Client: How does a nanobody grip a mostly helical surface where leucine, phenylalanine, proline and alanine lie beside histidine and glutamate? It has to cover the greasy parts while giving the polar groups partners. The target is a DUF982 domain-containing protein from Rhizobiaceae.

Target sequence: MASVITILFSSRWRRSVNVGTDDLLSLQIRGPADAIRHMRENFRCKSGPTYWHAFELCHAAVRGELQTEFARAPFVAACAEDDAVARGG

Starting nanobody: QVQLQESGGGLVQAGGSLRLSCVASGRTSGLKLMVWFRQAPGKERKFVAAIRDSTANYAESVKGRFTISRDNAKNTVHLQMNSLKPEDTAVYYCHSYDDDTKRLYWGKGTQVTVSS

Structure prediction before any mutation:
Amino acid sequence: MASVITILFSSRWRRSVNVGTDDLLSLQIRGPADAIRHMRENFRCKSGPTYWHAFELCHAAVRGELQTEFARAPFVAACAEDDAVARGG
Amino acid sequence: QVQLQESGGGLVQAGGSLRLSCVASGRTSGLKLMVWFRQAPGKERKFVAAIRDSTANYAESVKGRFTISRDNAKNTVHLQMNSLKPEDTAVYYCHSYDDDTKRLYWGKGTQVTVSS
Repeated sequence: MASVITILFSSRWRRSVNVGTDDLLSLQIRGPADAIRHMRENFRCKSGPTYWHAFELCHAAVRGELQTEFARAPFVAACAEDDAVARGG
Repeated sequence: QVQLQESGGGLVQAGGSLRLSCVASGRTSGLKLMVWFRQAPGKERKFVAAIRDSTANYAESVKGRFTISRDNAKNTVHLQMNSLKPEDTAVYYCHSYDDDTKRLYWGKGTQVTVSS
């Protein structure tokens, strides 16, 4: 049997992350795979250490290398930074 | 408010060992997740190892060869790197997330060069 990286596309955080500023338009991000898609498709700024930290850790979680819960807080930080950039200009 | 400083890098022959250290200073009480990344020349940063609450996680490429550990009394995280390969050559970065302030901190990196 090979020592294989388990790909966990459907893994979920114990608590989802709600993204967006409007209750009617908020999105629920349920885990690292959802987070990667959201960062690729919806982030306004895809650069800087906070973005890359979150992006790589979510990928590591999908690869089964990092416990799924360890990627949640980095993703929240990236969302907060992207919101601040979008609003501040 | 928090500074991270890596040390312990250097030149080593393949098969050798190095021990990296990352010392946190400043307001460190909320630093729960500590992560090592590495960046080879011309490549993107890649996850190496992480530790939170005594639970360690490793990239598949280093599992069994590298060990991450934490000394809370000294606010230091170590990466023991054994059986080093030329492919491990990179700048190694220490990153941390502060659960209390929601801030991310990173060091300036330490170079590891493994020659054959």

Consultant: All the structures and effects here come from a prediction model, and real binding may differ. Numbering runs sequentially along each chain, with no antibody scheme. The starting nanobody uses both its CDR loops and its framework to cover the target's Leu57, Phe70 and their neighbours, with hydrogen bonds to His53 and to the backbone. Each variant is compared with the template, meaning the best design so far.

Client: What happens with glutamate in place of Tyr97, in the binder's CDR3?

Consultant: Predicted binding is much weaker. The tyrosine lies against the target's Ala73 and Ala77, whereas the variant has no reliable bound arrangement. Alanine methyl groups offer a carboxylate nothing in return for shedding water, which is a likely reason.

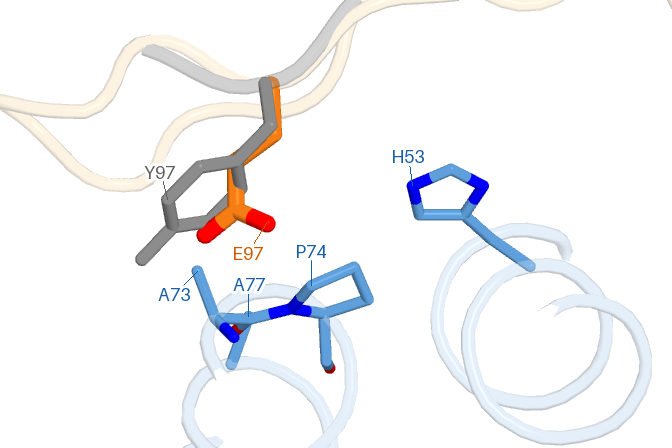
Glutamate in place of Tyr97 near the target's His53, Ala73, Pro74 and Ala77, with the old side chain gray, the new one orange and target residues blue. In every panel, a dashed line is a polar contact in that particular model; only those that persist from model to model count as bonds in the text.

Client: And alanine in place of Tyr97?

Consultant: This too is predicted to weaken binding greatly, and the complex becomes uncertain. Alanine brings no charge, so being nonpolar seems insufficient. The side chain probably also needs enough bulk to reach the target's Ala73 and Ala77.

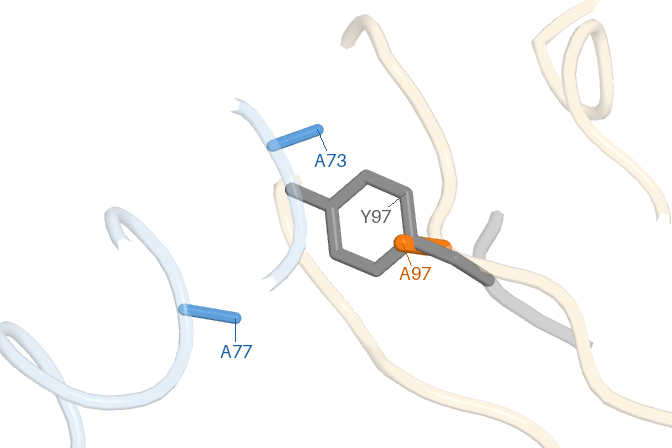
Alanine in place of Tyr97, with the target's Ala73 and Ala77.

Client: What about leucine in place of Ala50, in CDR2?

Consultant: The variant is expected to be a far weaker binder. Ala50 only grazes the target's Leu66, and with leucine no convincing placement emerges. A light contact need not mean spare room, and the larger side chain may crowd the interface.

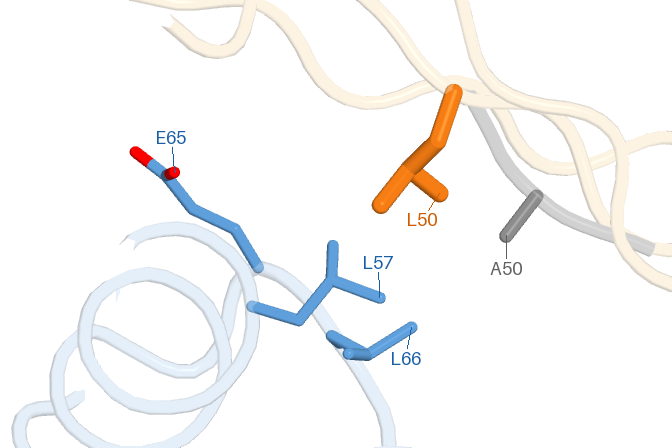
Leucine in place of Ala50, with the target's Leu57, Glu65 and Leu66.

Client: How does tryptophan in place of Val35, in CDR1, fare?

Consultant: It is predicted to weaken binding sharply. Valine already rests on the target's Leu57, which the binder's Phe37 and Phe47 also cover. The variant has no dependable pose to inspect, but an indole ring is plausibly too big for that shared space.

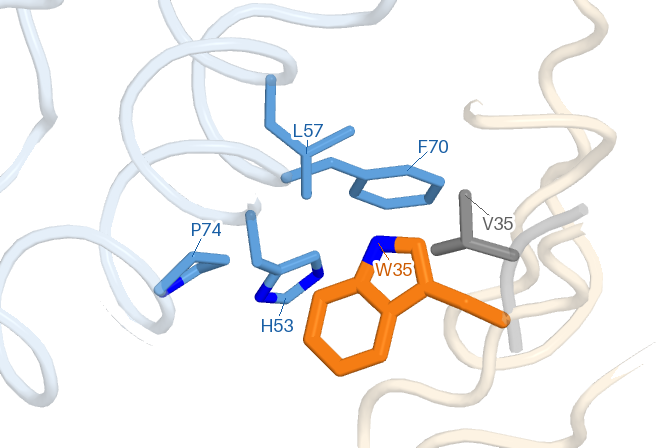
Tryptophan in place of Val35, with the target's His53, Leu57, Phe70 and Pro74.

Client: What does glycine in place of Thr55, in CDR2, do?

Consultant: Predicted binding becomes much weaker. Threonine sits against the target's Phe70, and without it the docking is uncertain. Glycine removes that contact surface and frees the backbone, and either could matter.

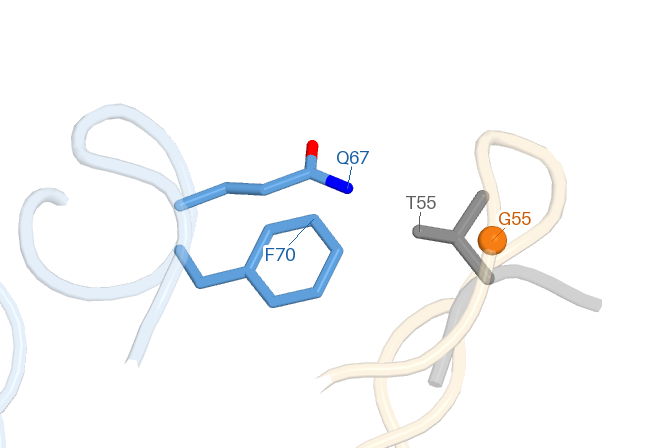
Glycine in place of Thr55, with the target's Gln67 and Phe70.

Client: And lysine in place of Arg52, in the same loop?

Consultant: That change is predicted to strengthen binding, so it enters the template. Both residues lie against the target's Phe70, and the contacts alone don't explain the gain. Lysine keeps the positive charge, and its slimmer tip may fit more easily beside the ring.

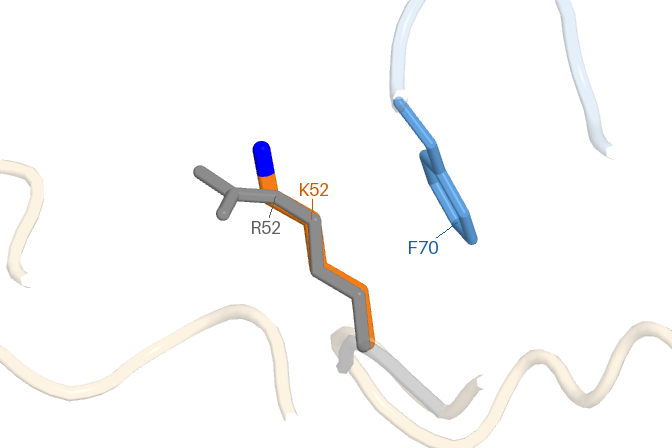
Lysine in place of Arg52, with the target's Phe70.

Client: What about alanine in place of Leu104, in CDR3?

Consultant: This variant is expected to be a stronger binder and becomes the template, keeping Lys52. Leucine presses on the target's Thr50 and His53, while alanine just brushes Thr50 and Ala77. The binder's Arg45 now lies against His53 and hydrogen-bonds to it. Its Tyr97 reaches the target's Leu57, though it gives up a hydrogen bond to the Ala73 backbone. Removing bulk may let these neighbours settle into better positions.

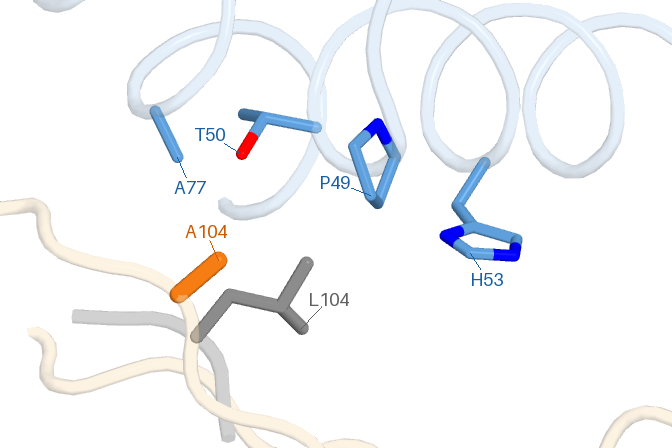
Alanine in place of Leu104, with the target's Pro49, Thr50, His53 and Ala77.

Client: On that template, what does glutamine in place of Tyr97 give?

Consultant: Predicted binding is far weaker. Here tyrosine covers the target's Leu57, Ala73 and Pro74. Glutamine touches Ala73 and Ala77 and hydrogen-bonds to the Ala73 backbone, and the binder's Trp106 gains contact with His53. However, the binder's Leu33 leaves Pro74, Arg45 loses its hydrogen bond to His53, and Asn57 stops packing against Gln67. The new hydrogen bond apparently cannot pay for an amide on a nonpolar patch and the losses around it.

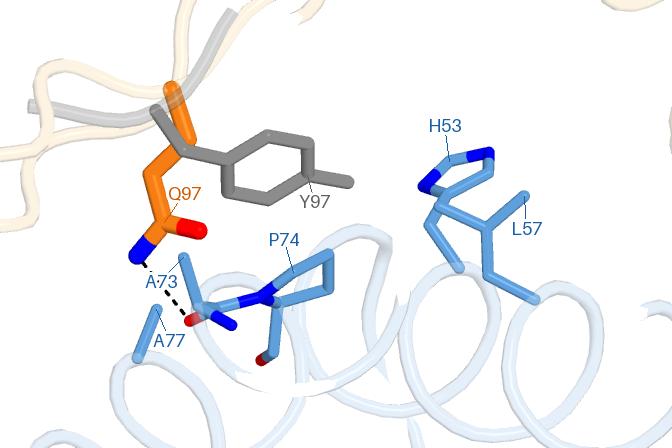
Glutamine in place of Tyr97, with the target's His53, Leu57, Ala73, Pro74 and Ala77.

Client: How about valine in place of Thr55?

Consultant: Predicted binding is about the same, and the template keeps threonine. Valine has nearly the same shape and also rests on the target's Phe70, which suggests that the hydroxyl is dispensable.

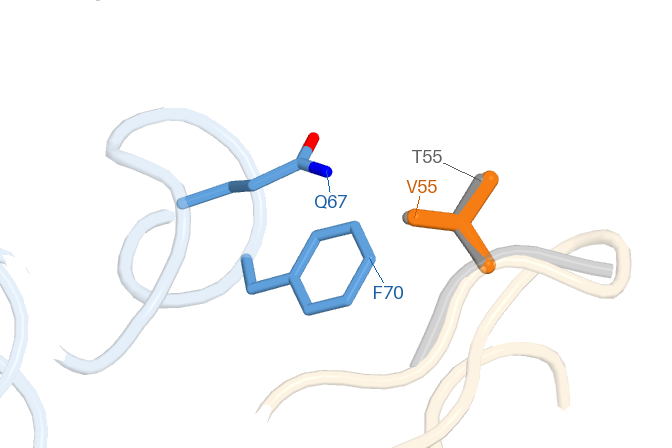
Valine in place of Thr55, with the target's Gln67 and Phe70.

Client: And aspartate in place of Lys52?

Consultant: It is predicted to weaken binding, so lysine stays. Aspartate still touches the target's Phe70, and the binder's Ala50 now does too, so lost contacts are not the explanation. An electron-rich aromatic face generally suits a long, positive side chain better than a short, negative one. That could put aspartate at a disadvantage, though it doesn't distinguish lysine from arginine.

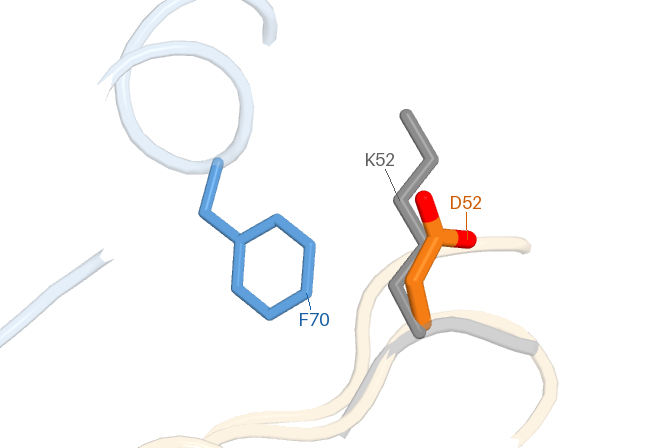
Aspartate in place of Lys52, with the target's Phe70.

Client: What happens with valine in place of Leu33, in CDR1?

Consultant: A much weaker binder is expected. Leucine spans the target's Phe70 and Pro74, and with valine the nanobody has no trustworthy position. Valine is also nonpolar, but it is shorter and branches nearer the backbone, so it may be unable to bridge those rings.

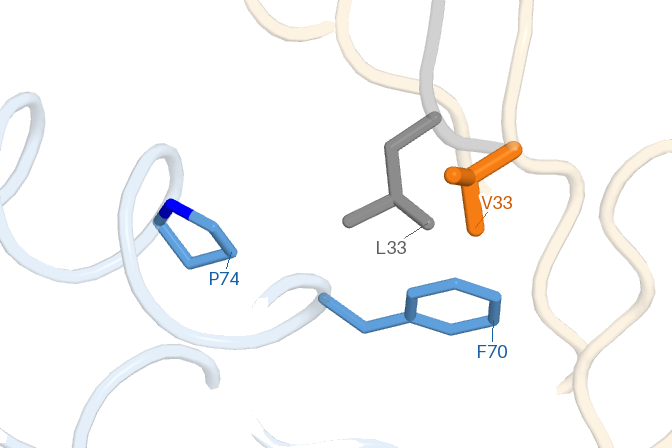
Valine in place of Leu33, with the target's Phe70 and Pro74.

Client: What about isoleucine in place of Lys102, in CDR3?

Consultant: Predicted binding hardly changes, and lysine is retained. Either side chain lies against the target's Val76. Lysine's hydrocarbon stem may already supply what that contact needs.

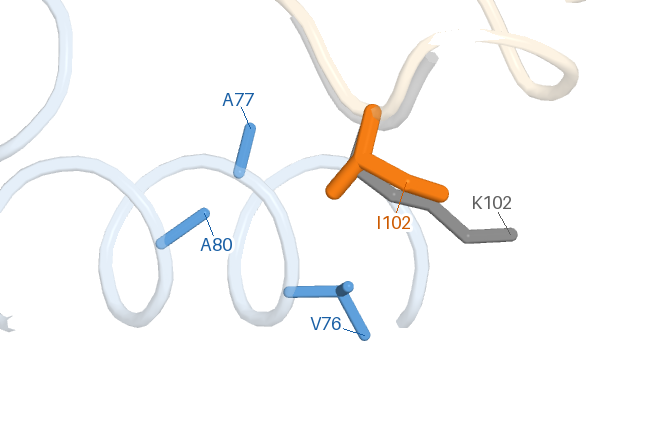
Isoleucine in place of Lys102, with the target's Val76, Ala77 and Ala80.

Client: And valine in place of Tyr97?

Consultant: Predicted binding is stronger, and Val97 joins Lys52 and Ala104 in the template. Valine gives up tyrosine's contact with the target's Leu57 but covers Ala73, Pro74 and Ala77. The binder's Ala104 settles onto Thr50, and its Trp106 onto Thr50 and His53. Arg45 stops packing against His53 but keeps the hydrogen bond. Taken with the other variants here, this suggests that the patch prefers a compact nonpolar group, larger than alanine, which lets its neighbours draw close.

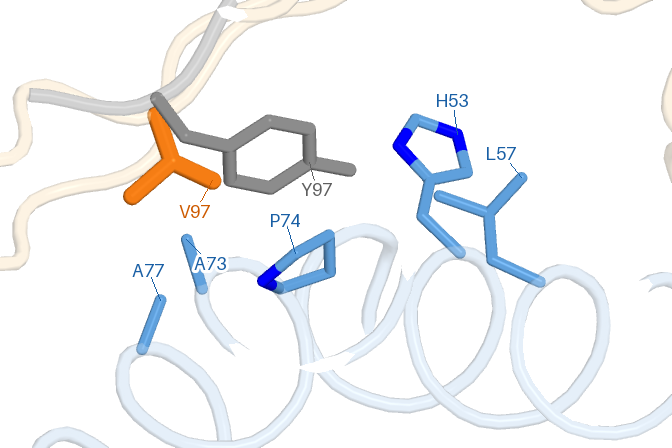
Valine in place of Tyr97, with the target's His53, Leu57, Ala73, Pro74 and Ala77.

Client: With Val97 present, what does valine in place of Thr55 do?

Consultant: Again, predicted binding is essentially unchanged, and threonine remains. Both residues meet the target's Phe70, so the new CDR3 seems not to alter what this position tolerates.

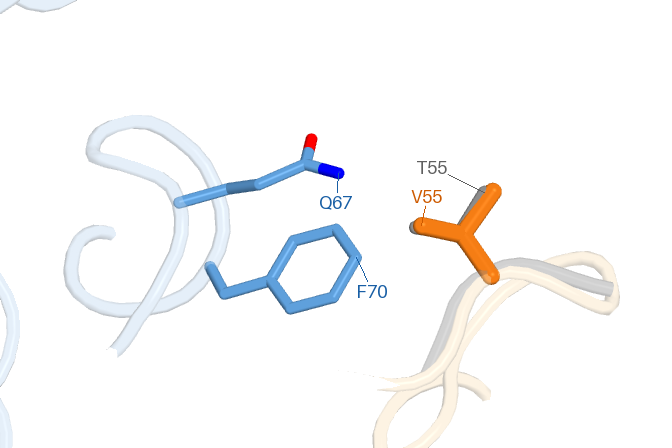
Valine in place of Thr55, shown with the target's Gln67 and Phe70.

Client: And isoleucine in place of Thr55?

Consultant: The variant is expected to bind about as well as the template, which stays as it is. Isoleucine keeps the contact with the target's Phe70, with no evident benefit from its extra carbon. Threonine, valine and isoleucine all branch next to the backbone, and may provide support that glycine cannot.

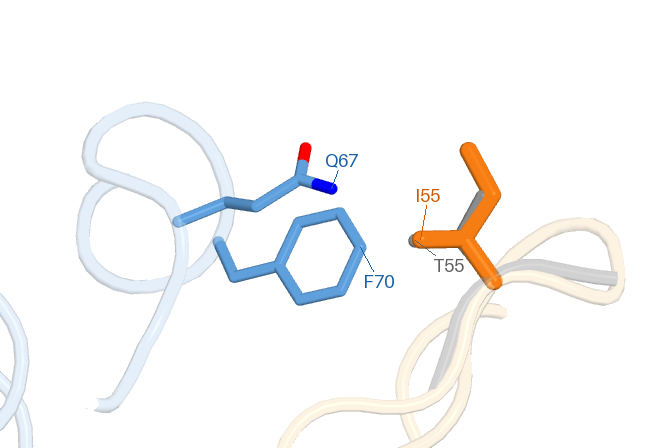
Isoleucine in place of Thr55, with the target's Gln67 and Phe70.

Client: What about histidine in place of Leu33?

Consultant: This is predicted to weaken binding severely, so leucine stays. Histidine makes no lasting contact with the target, where leucine covers Phe70 and Pro74. The binder's Thr55 also comes off Phe70, although its Ala50 moves onto it. Together with the valine variant, this suggests that both leucine's reach and its nonpolar character matter.

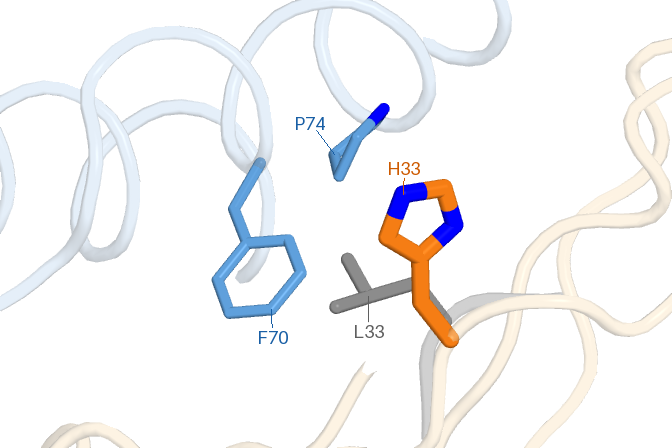
Histidine in place of Leu33, with the target's Phe70 and Pro74.

Client: Which design is best overall?

Consultant: It is the one with lysine in place of Arg52, alanine in place of Leu104 and valine in place of Tyr97. Its predicted binding is much stronger than the starting nanobody's, and its interface is modelled with confidence.

Final sequence: QVQLQESGGGLVQAGGSLRLSCVASGRTSGLKLMVWFRQAPGKERKFVAAIKDSTANYAESVKGRFTISRDNAKNTVHLQMNSLKPEDTAVYYCHSVDDDTKRAYWGKGTQVTVSS

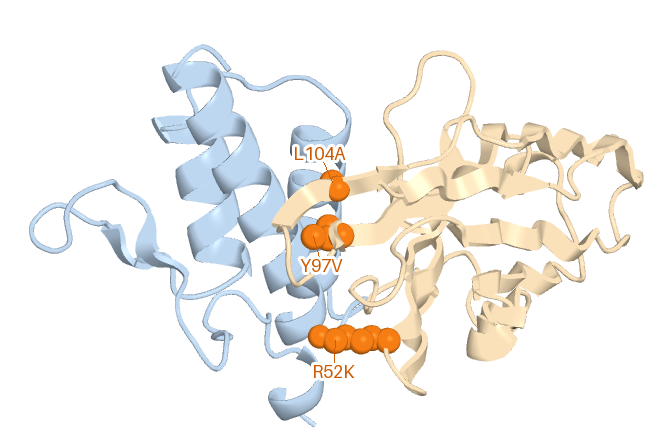
The whole final complex, with the target pale blue, the binder pale orange and the side chains that differ from the start as orange spheres.

Client: So what does this target want from a binder?

Consultant: The predictions favor nonpolar side chains of closely matched size. The target's Phe70 is surrounded by the binder's Leu33, Lys52, Thr55 and Asn57. Leucine suits position 33 and lysine suits 52, while threonine, valine or isoleucine serves at 55. The target's Ala73, Pro74 and Ala77 take valine at 97, and its Leu57 is covered by the binder's Val35, Phe37 and Phe47. Alanine is favored over leucine at 50 and 104, and 102 accepts lysine or isoleucine.

Polar partners complete the modelled interface, though their individual worth is untested. The binder's Arg45 and His95 hydrogen-bond to the target's His53, and its Phe47, Asn57 and Glu60 make hydrogen bonds involving backbone groups. Its Lys46 forms a salt bridge with the target's Glu56, despite lying near the like charge of Arg63.

On the binder, the predictions argue against glutamate, glutamine or alanine at 97, aspartate at 52, glycine at 55, valine or histidine at 33, and large side chains at 35 or 50.